Tuning a nanobody against a response regulator receiver domain

The starting design was a 118-residue nanobody (VHH), modelled against a response regulator receiver domain-containing protein from Roseobacteraceae. Both chains are numbered sequentially as shown, with no antibody numbering scheme.

Target: MSDKITSILVIEDSAADREMFRRVLGQICAADVQVCFAADLATARQRLDEHLVAFIILDNVLPDGRGADFISELAQHRDWQKIPVLVVSDWPTPFMFDKVRNARAKAILSKDDFRAPVIRPYIENIPHAAKRA

Starting design: QVQLQESGGGLVQPGGSLRLSCIASGRTYILSKMGWFRQVPGKERTFVSGIKLNDDSTYYVNSVKGRFTISRDRAKNTVYLQMNSLKPEDTAVYYCAARKKGSVNWYWGQGTQVTVSS

Predicted starting complex, target first:
Amino acid sequence: MSDKITSILVIEDSAADREMFRRVLGQICAADVQVCFAADLATARQRLDEHLVAFIILDNVLPDGRGADFISELAQHRDWQKIPVLVVSDWPTPFMFDKVRNARAKAILSKDDFRAPVIRPYIENIPHAAKRA
Amino acid sequence: QVQLQESGGGLVQPGGSLRLSCIASGRTYILSKMGWFRQVPGKERTFVSGIKLNDDSTYYVNSVKGRFTISRDRAKNTVYLQMNSLKPEDTAVYYCAARKKGSVNWYWGQGTQVTVSS
């Protein structure tokens, strides 16, 4: 009950890119939405166990695996399969579009397009834990 | 439209080196990113290394860090991949890739075979 705060999880190993994501999300997110970060997939799994994650922003090139494979892991996981995913990467693989479509991920964007007007439609309507009561 | 032509592949012993080249031609001024992917038969094409053309920042998959170096010659519209300390698991067809700003789709070269075998 005390962990009802809705979180967006950002999975990105570059400190500079994490700062950029933090700034853009700060322009968009309501005060009751927490943004949490993971620099690798192992940490991302810990965050998913620790928080009510309502949305994932995922880079493809990560130190302990590919984001593309993690999309498949999420889609097969009993507890995480319904979490929407937005892929934001400068180095997408050719088959990521099939993985995104099959896992019902929202889109693939370049980091150049990670700007408030572009991102707001994907995240402004995420469910809040308080409305679920 | 953009055309990409790779060269420099071949057969090399483990521990050896190769240098791949990719010459871009056509409307190259629209490009924002170039790089290298590789593909083993029956597997997906996977990212190896990339360079952002605006600031020359470089990126590598972890399995090649410290062994491969991406660079470019801006005057020649050419991107290079210096591959050192080659291993049998580096055997693949290597594809040059390029894309314009705001696109997630790649222009591709025809590929060049790299074989690391004793």

The nanobody sat across a target loop running from D90 to F95, using its framework as well as its CDRs. Binder F37, R45 and W108 lay against target P94, while binder K33, F47, Y59 and W106 surrounded target W91. Binder K33, K52 and R99 formed salt bridges with target D90, and CDR3 reached over to target F97, I108, L109 and D112. On another side, binder E44 paired with target R66, and binder N62 hydrogen-bonded to the backbone of target P63.

All structures here were computed, as was every call on whether a mutation strengthened, weakened or preserved binding; nothing was measured. Mutations are always in the binder, and each variant was built on and compared with the best design up to that point, called the working design.

1. The first variant combined I51A in CDR2 with V104F in CDR3. I51 only grazed target W91, whereas V104 rested on the hydrophobic patch of target F97, I108 and L109. In the prediction, the pair performed worse than the starting design and was dropped. A51 still grazed W91 and F104 met the same patch, but binder R99 lost its salt bridge to target D90. A bulky ring may have displaced CDR3, though this variant could not separate the two mutations.

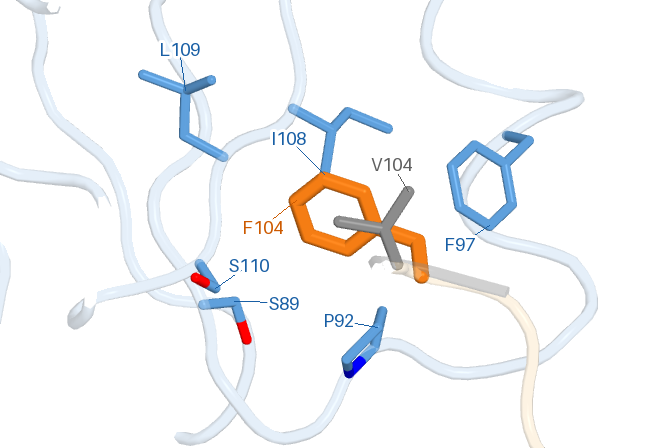
V104F beside target S89, P92, F97, I108, L109 and S110, with the old side chain gray, the new one orange and target residues blue. Here and below, any dashes link polar atoms that lie close in one sampled model; the text counts only contacts that most of the models share.

2. Y59F removed the hydroxyl from a CDR2 tyrosine that leaned on target W91. The computed binding was about the same, and Y59 stayed. F59 made the same contact with W91, suggesting that the hydroxyl had contributed little.

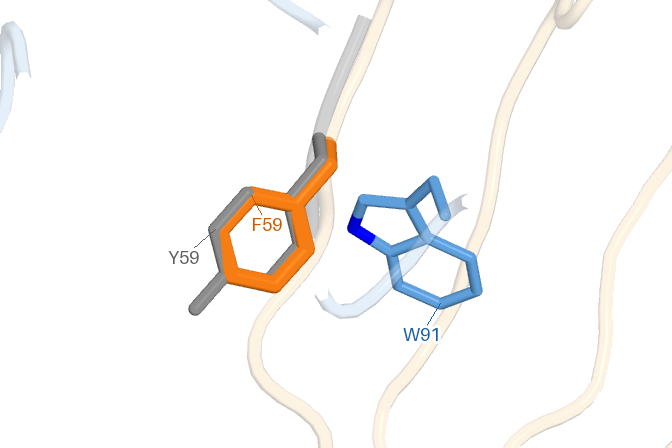
Y59F next to target W91.

3. Next came G50L in CDR2 together with K101E in CDR3. G50 was at the fringe of target W91, and K101 lay against target D112. The pair appeared to hurt predicted binding badly and was discarded. The model could not place this variant reliably, so there were no new contacts to read. A glutamate could have been repelled by D112, or a leucine could have run out of room where glycine had been.

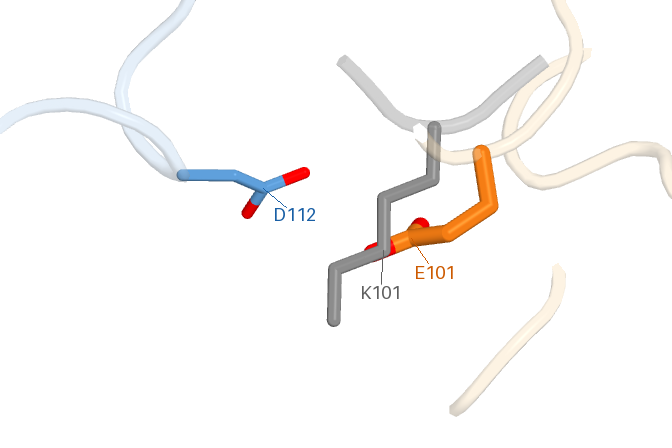
K101E with target D112, the variant overlaid on the earlier design's pose.

4. G102D and N105H both changed CDR3. G102 had only brushed target S110 and D113, and N105 had only brushed target F97. The model expected binding to fall sharply, so neither was kept. Again no dependable binding geometry emerged. Putting an aspartate near target D112 and D113 was a plausible cause, but the histidine could not be ruled out.

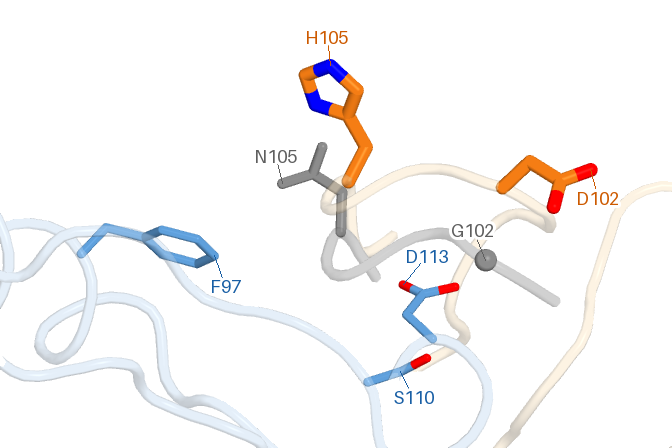
G102D and N105H with target F97, S110 and D113.

5. This variant paired I51Y with G102R, replacing the isoleucine at the edge of target W91 and the glycine that skimmed target S110 and D113. With both introduced, predicted affinity rose, and this became the working design. Y51 remained peripheral. R102 lay along target D112 and D113 and formed a salt bridge with D113, despite coming close to the like charge of target R115. A long, positive side chain reaching this acidic helix looked like the explanation, although neither mutation was tried alone.

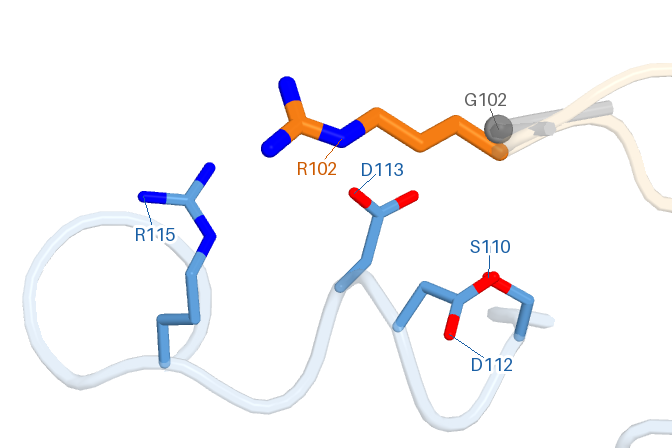
G102R with target S110, D112, D113 and R115.

6. R99H altered a CDR3 arginine that engaged target D90 through close packing, a salt bridge and a hydrogen bond to its backbone. Modelled binding was greatly diminished, and R99 was retained. H99 made only a glancing contact with target S110. Binder K33 picked up a hydrogen bond to the D90 backbone but lost its salt bridge to target D112, and binder R102 came away from target D113. Histidine, shorter and mostly neutral, probably could not anchor the loop as arginine had.

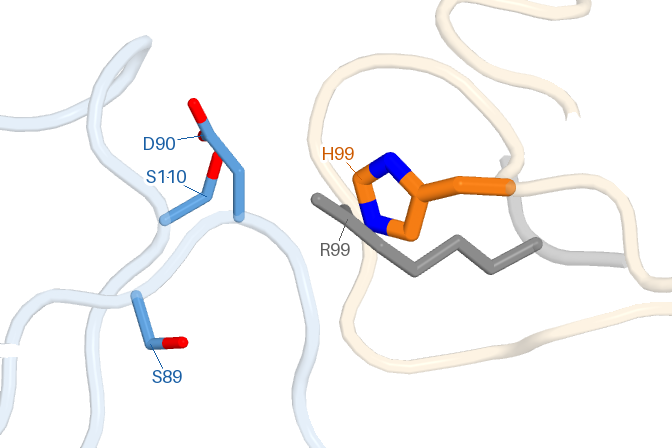
R99H with target S89, D90 and S110.

7. Two lysines went in together, Y59K and R99K, replacing the tyrosine on target W91 and the arginine holding target D90. The variant was predicted to perform far worse than the working design and was set aside. K59 formed a salt bridge with target D13 and lay against target V61 and W91, but K99 found no stable partner. The binder also lost its K33 salt bridge to target D112, its R102 contact with target D113 and its V104 contact with target I108. The contacts pointed toward position 99, without proving it responsible.

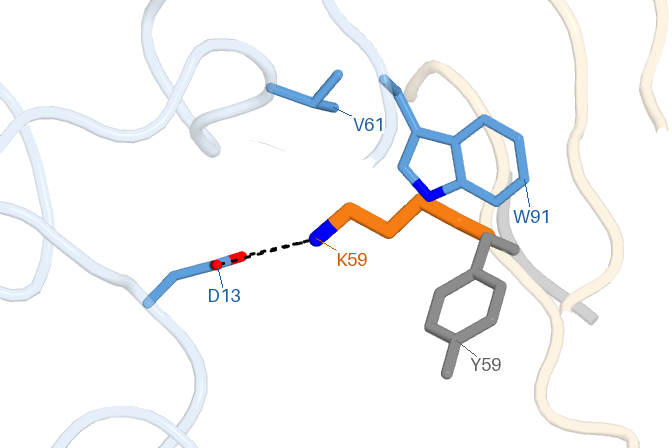
Y59K with target D13, V61 and W91.

8. Y51L exchanged the CDR2 tyrosine, which had little contact with target W91, for a leucine. The computed call was essentially unchanged binding, so Y51 remained. L51 was just as marginal to the interface. The ring evidently offered nothing special, which made G102R the likelier source of the gain in variant 5.

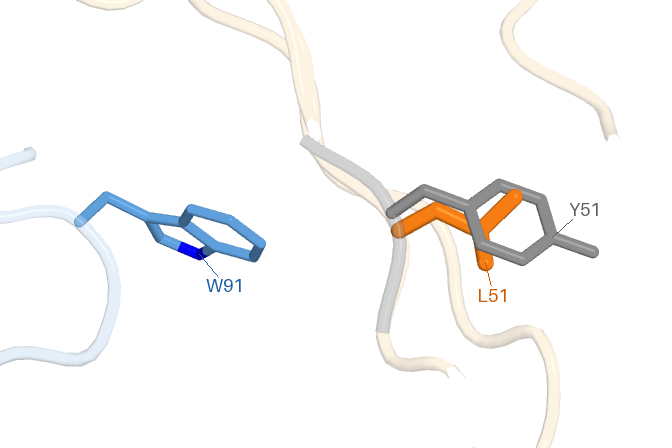
Y51L near target W91.

9. W106K replaced a CDR3 tryptophan that nestled against target W91 and P92 and hydrogen-bonded to the P92 backbone. It seemed to do severe damage to predicted binding and was not taken forward. The model settled on no trustworthy arrangement of the complex. Tryptophan offers a broad, flat surface and a hydrogen-bond donor in one rigid group, which a flexible, charged lysine presumably could not reproduce.

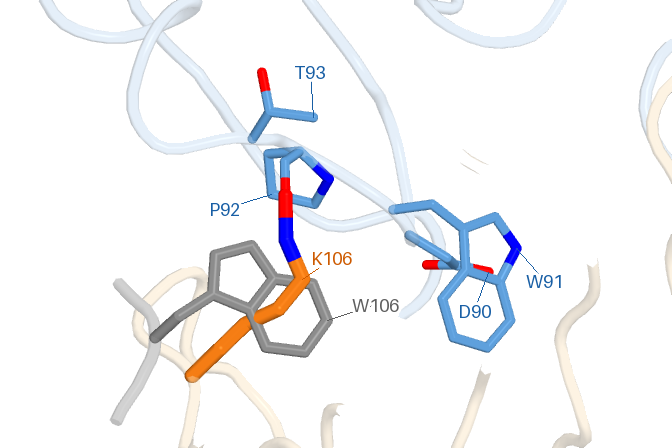
W106K with target D90, W91, P92 and T93.

10. V104Y put a tyrosine in place of the valine that now touched target F97, I108, L109 and S110. The model expected binding to fall, and valine stayed. Y104 kept those neighbors and even added a hydrogen bond to target D113, so the contacts did not explain the loss. One possibility was that an aromatic ring was too large to sit comfortably on this patch.

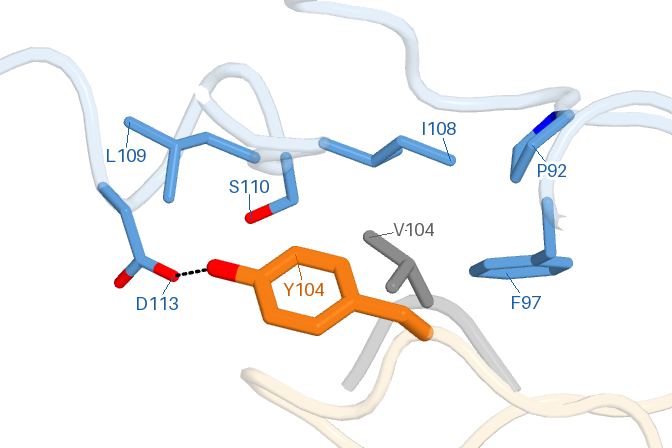
V104Y with target P92, F97, I108, L109, S110 and D113.

11. R99K was then tried alone, on the arginine that gripped both the side chain and backbone of target D90. Predicted affinity dropped steeply, and the mutation was rejected. No convincing bound structure was obtained. This mutation was therefore enough to account for the result of variant 7. Since lysine kept the charge, the site probably needed arginine's reach and its flat guanidinium group, which can donate several hydrogen bonds at once.

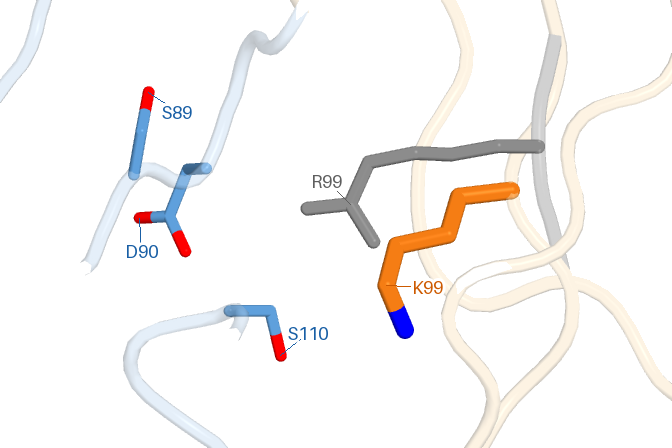
R99K with target S89, D90 and S110.

12. K33N changed a CDR1 lysine that pressed against target D90 and W91 and formed salt bridges with target D90 and D112. Modelled binding was enhanced, and N33 joined the working design. The asparagine touched only W91, giving up both salt bridges, while the backbone of binder R102 gained a hydrogen bond to D112. With binder K52 and R99 already serving D90, a smaller, neutral, polar residue may have eased crowding and let CDR3 settle.

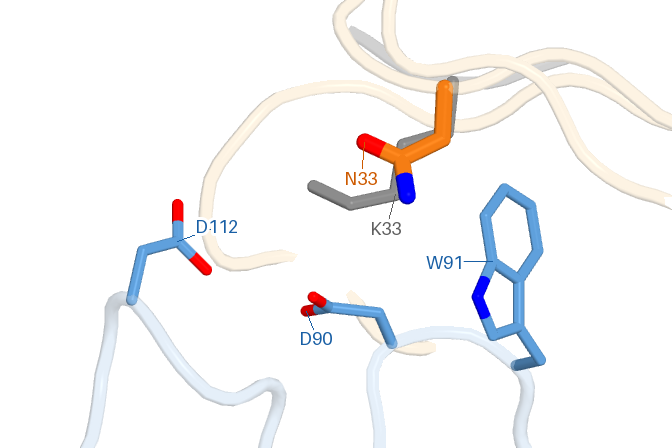
K33N with target D90, W91 and D112.

13. R102L substituted leucine for the arginine that lay on target D112 and D113, near target R115, with its backbone hydrogen-bonded to D112. The variant performed far worse in the prediction, so R102 was kept. L102 touched only D113, and the hydrogen bond was gone. Binder N33 gained a hydrogen bond to the target D90 backbone, but binder F47, R99 and K101 lost their packing against target V61, D90 and D112, respectively. A branched, wholly nonpolar side chain probably suited this acidic surface poorly and shifted the fit.

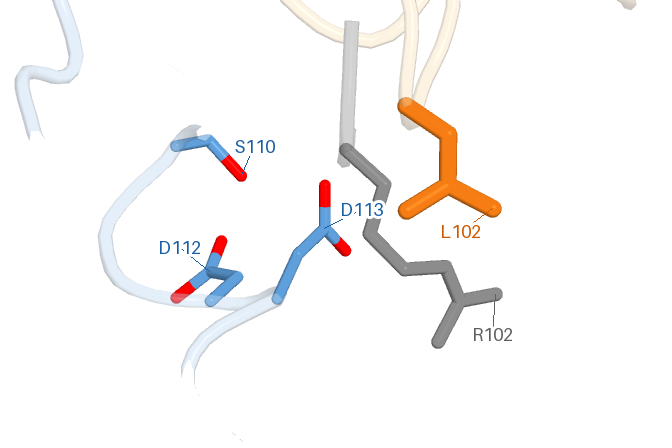
R102L with target S110, D112 and D113.

14. Y59K returned, this time by itself, replacing the tyrosine that rested on target W91. The computed call was improved binding, and the mutation was carried forward. As in variant 7, K59 reached target D13 for a salt bridge and lay across target V61 and W91. Binder K52 also shifted its packing from target D90 to W91. Lysine's hydrocarbon stem likely preserved the nonpolar contact while its tip added a charge pair that neither tyrosine nor phenylalanine could make. A useful mutation could thus be hidden by a damaging partner.

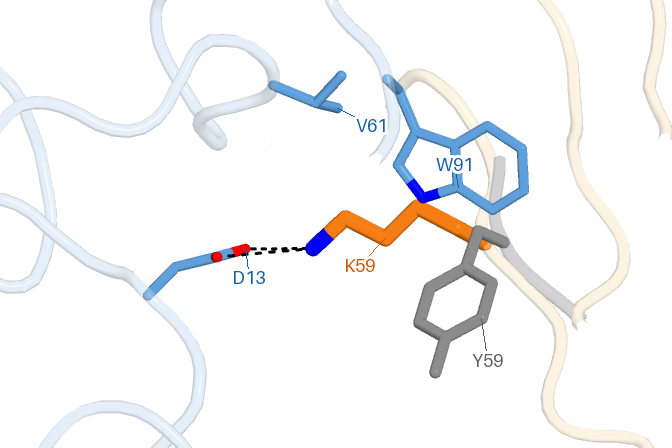
Y59K on its own, with target D13, V61 and W91.

15. R102Y replaced the arginine, which by now contacted target D112, D113 and R115, with a salt bridge to D113 and a backbone hydrogen bond to D112. The swap seemed to matter little for predicted binding, and R102 stayed. Y102 lost the salt bridge but kept the hydrogen bond and both aspartate contacts. Elsewhere, binder R45 left target P94 and binder V104 left target F97. Considering leucine too, holding the loop against D112 may have mattered more than charge, and tyrosine also avoided repulsion from R115.

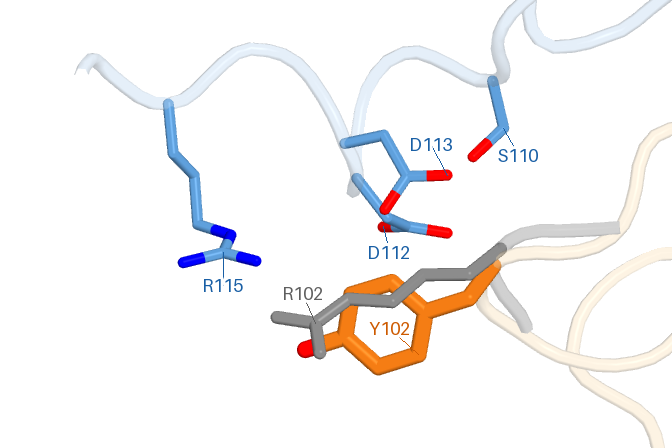
R102Y with target S110, D112, D113 and R115.

16. V104F was revisited alone, with the valine now sitting among target P92, F97, I108, L109 and S110. The model expected weaker binding, so the working design did not change. F104 lost contact with F97, binder R102 lost its packing and hydrogen bond with target D112, and binder R45 came off target P94. Binder K52 did regain packing against target D90. In keeping with variants 1 and 10, the ring was probably too bulky, here nudging CDR3 out of place.

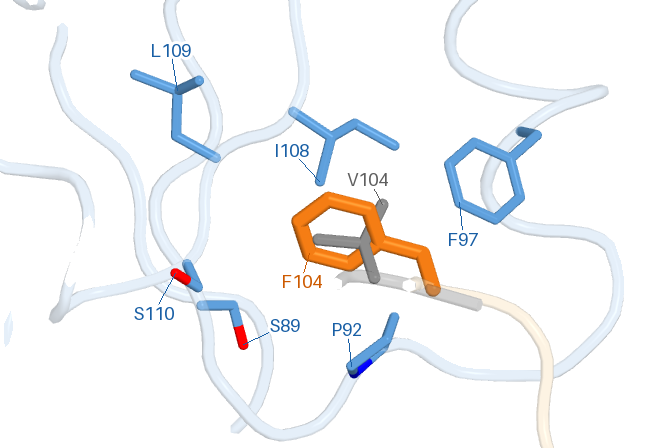
V104F on its own, with target S89, P92, F97, I108, L109 and S110.

17. N33L exchanged the asparagine beside target W91 for a nonpolar residue of similar size. Predicted affinity fell a long way, and N33 was retained. L33 touched both W91 and target D90, but binder K52 lost W91, binder V104 lost target P92, and the binder R102 backbone lost its hydrogen bond to target D112. Like the original lysine, leucine pressed on D90, and it may have crowded that carboxylate without offering any polar compensation.

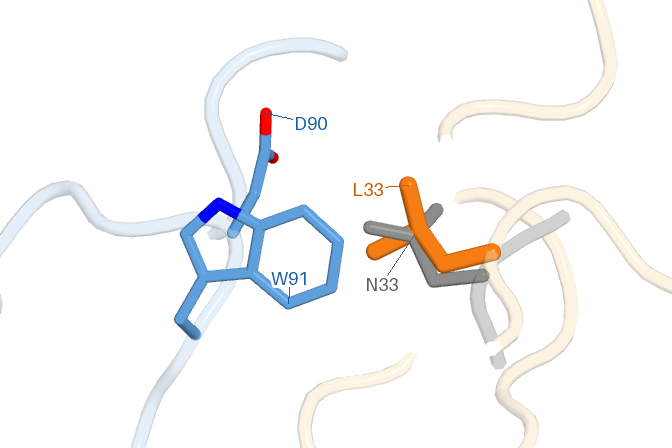
N33L with target D90 and W91.

18. V104I added one carbon to the valine lying among target P92, F97, I108, L109 and S110. Modelled binding was largely unaffected, and V104 remained. I104 kept P92, I108 and L109 but not F97 or S110, and binder R45 lost contact with target P94. The patch apparently accepted a slightly larger beta-branched residue more readily than a ring, without rewarding it.

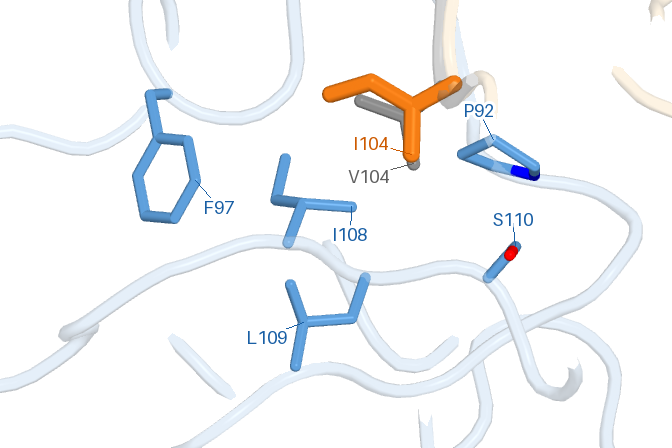
V104I with target P92, F97, I108, L109 and S110.

The best design overall was variant 14, carrying K33N, I51Y, Y59K and G102R. It was predicted to bind far better than the starting design, and its interface was modelled with confidence.

Final design: QVQLQESGGGLVQPGGSLRLSCIASGRTYILSNMGWFRQVPGKERTFVSGYKLNDDSTKYVNSVKGRFTISRDRAKNTVYLQMNSLKPEDTAVYYCAARKKRSVNWYWGQGTQVTVSS

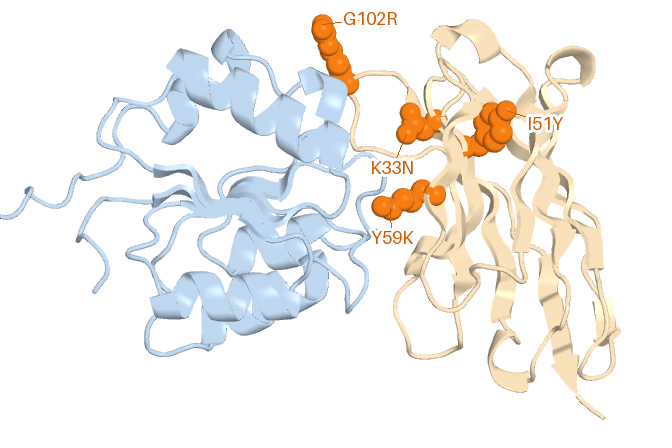
The whole final complex, with the target pale blue, the binder pale orange and the side chains that differ from the start as orange spheres.

For this target, the predictions favored a binder that gripped the loop from D90 to P94. They called for arginine at binder position 99 to hold target D90, with neither lysine nor histidine standing in, and tryptophan rather than lysine at 106 against target W91 and P92. Binder F37, E44, R45, F47, K52, N62 and W108 also lined the final interface but were never varied.

Around that core, the predictions favored a small polar residue at binder position 33, lysine at 59 to reach target D13, arginine or tyrosine at 102 against target D112 and D113, and valine or isoleucine at 104. Position 51 appeared tolerant. They argued against aromatic rings at 104, against leucine at 33 or 102 and, less firmly because these came only in paired mutations, against acidic residues at 101 or 102.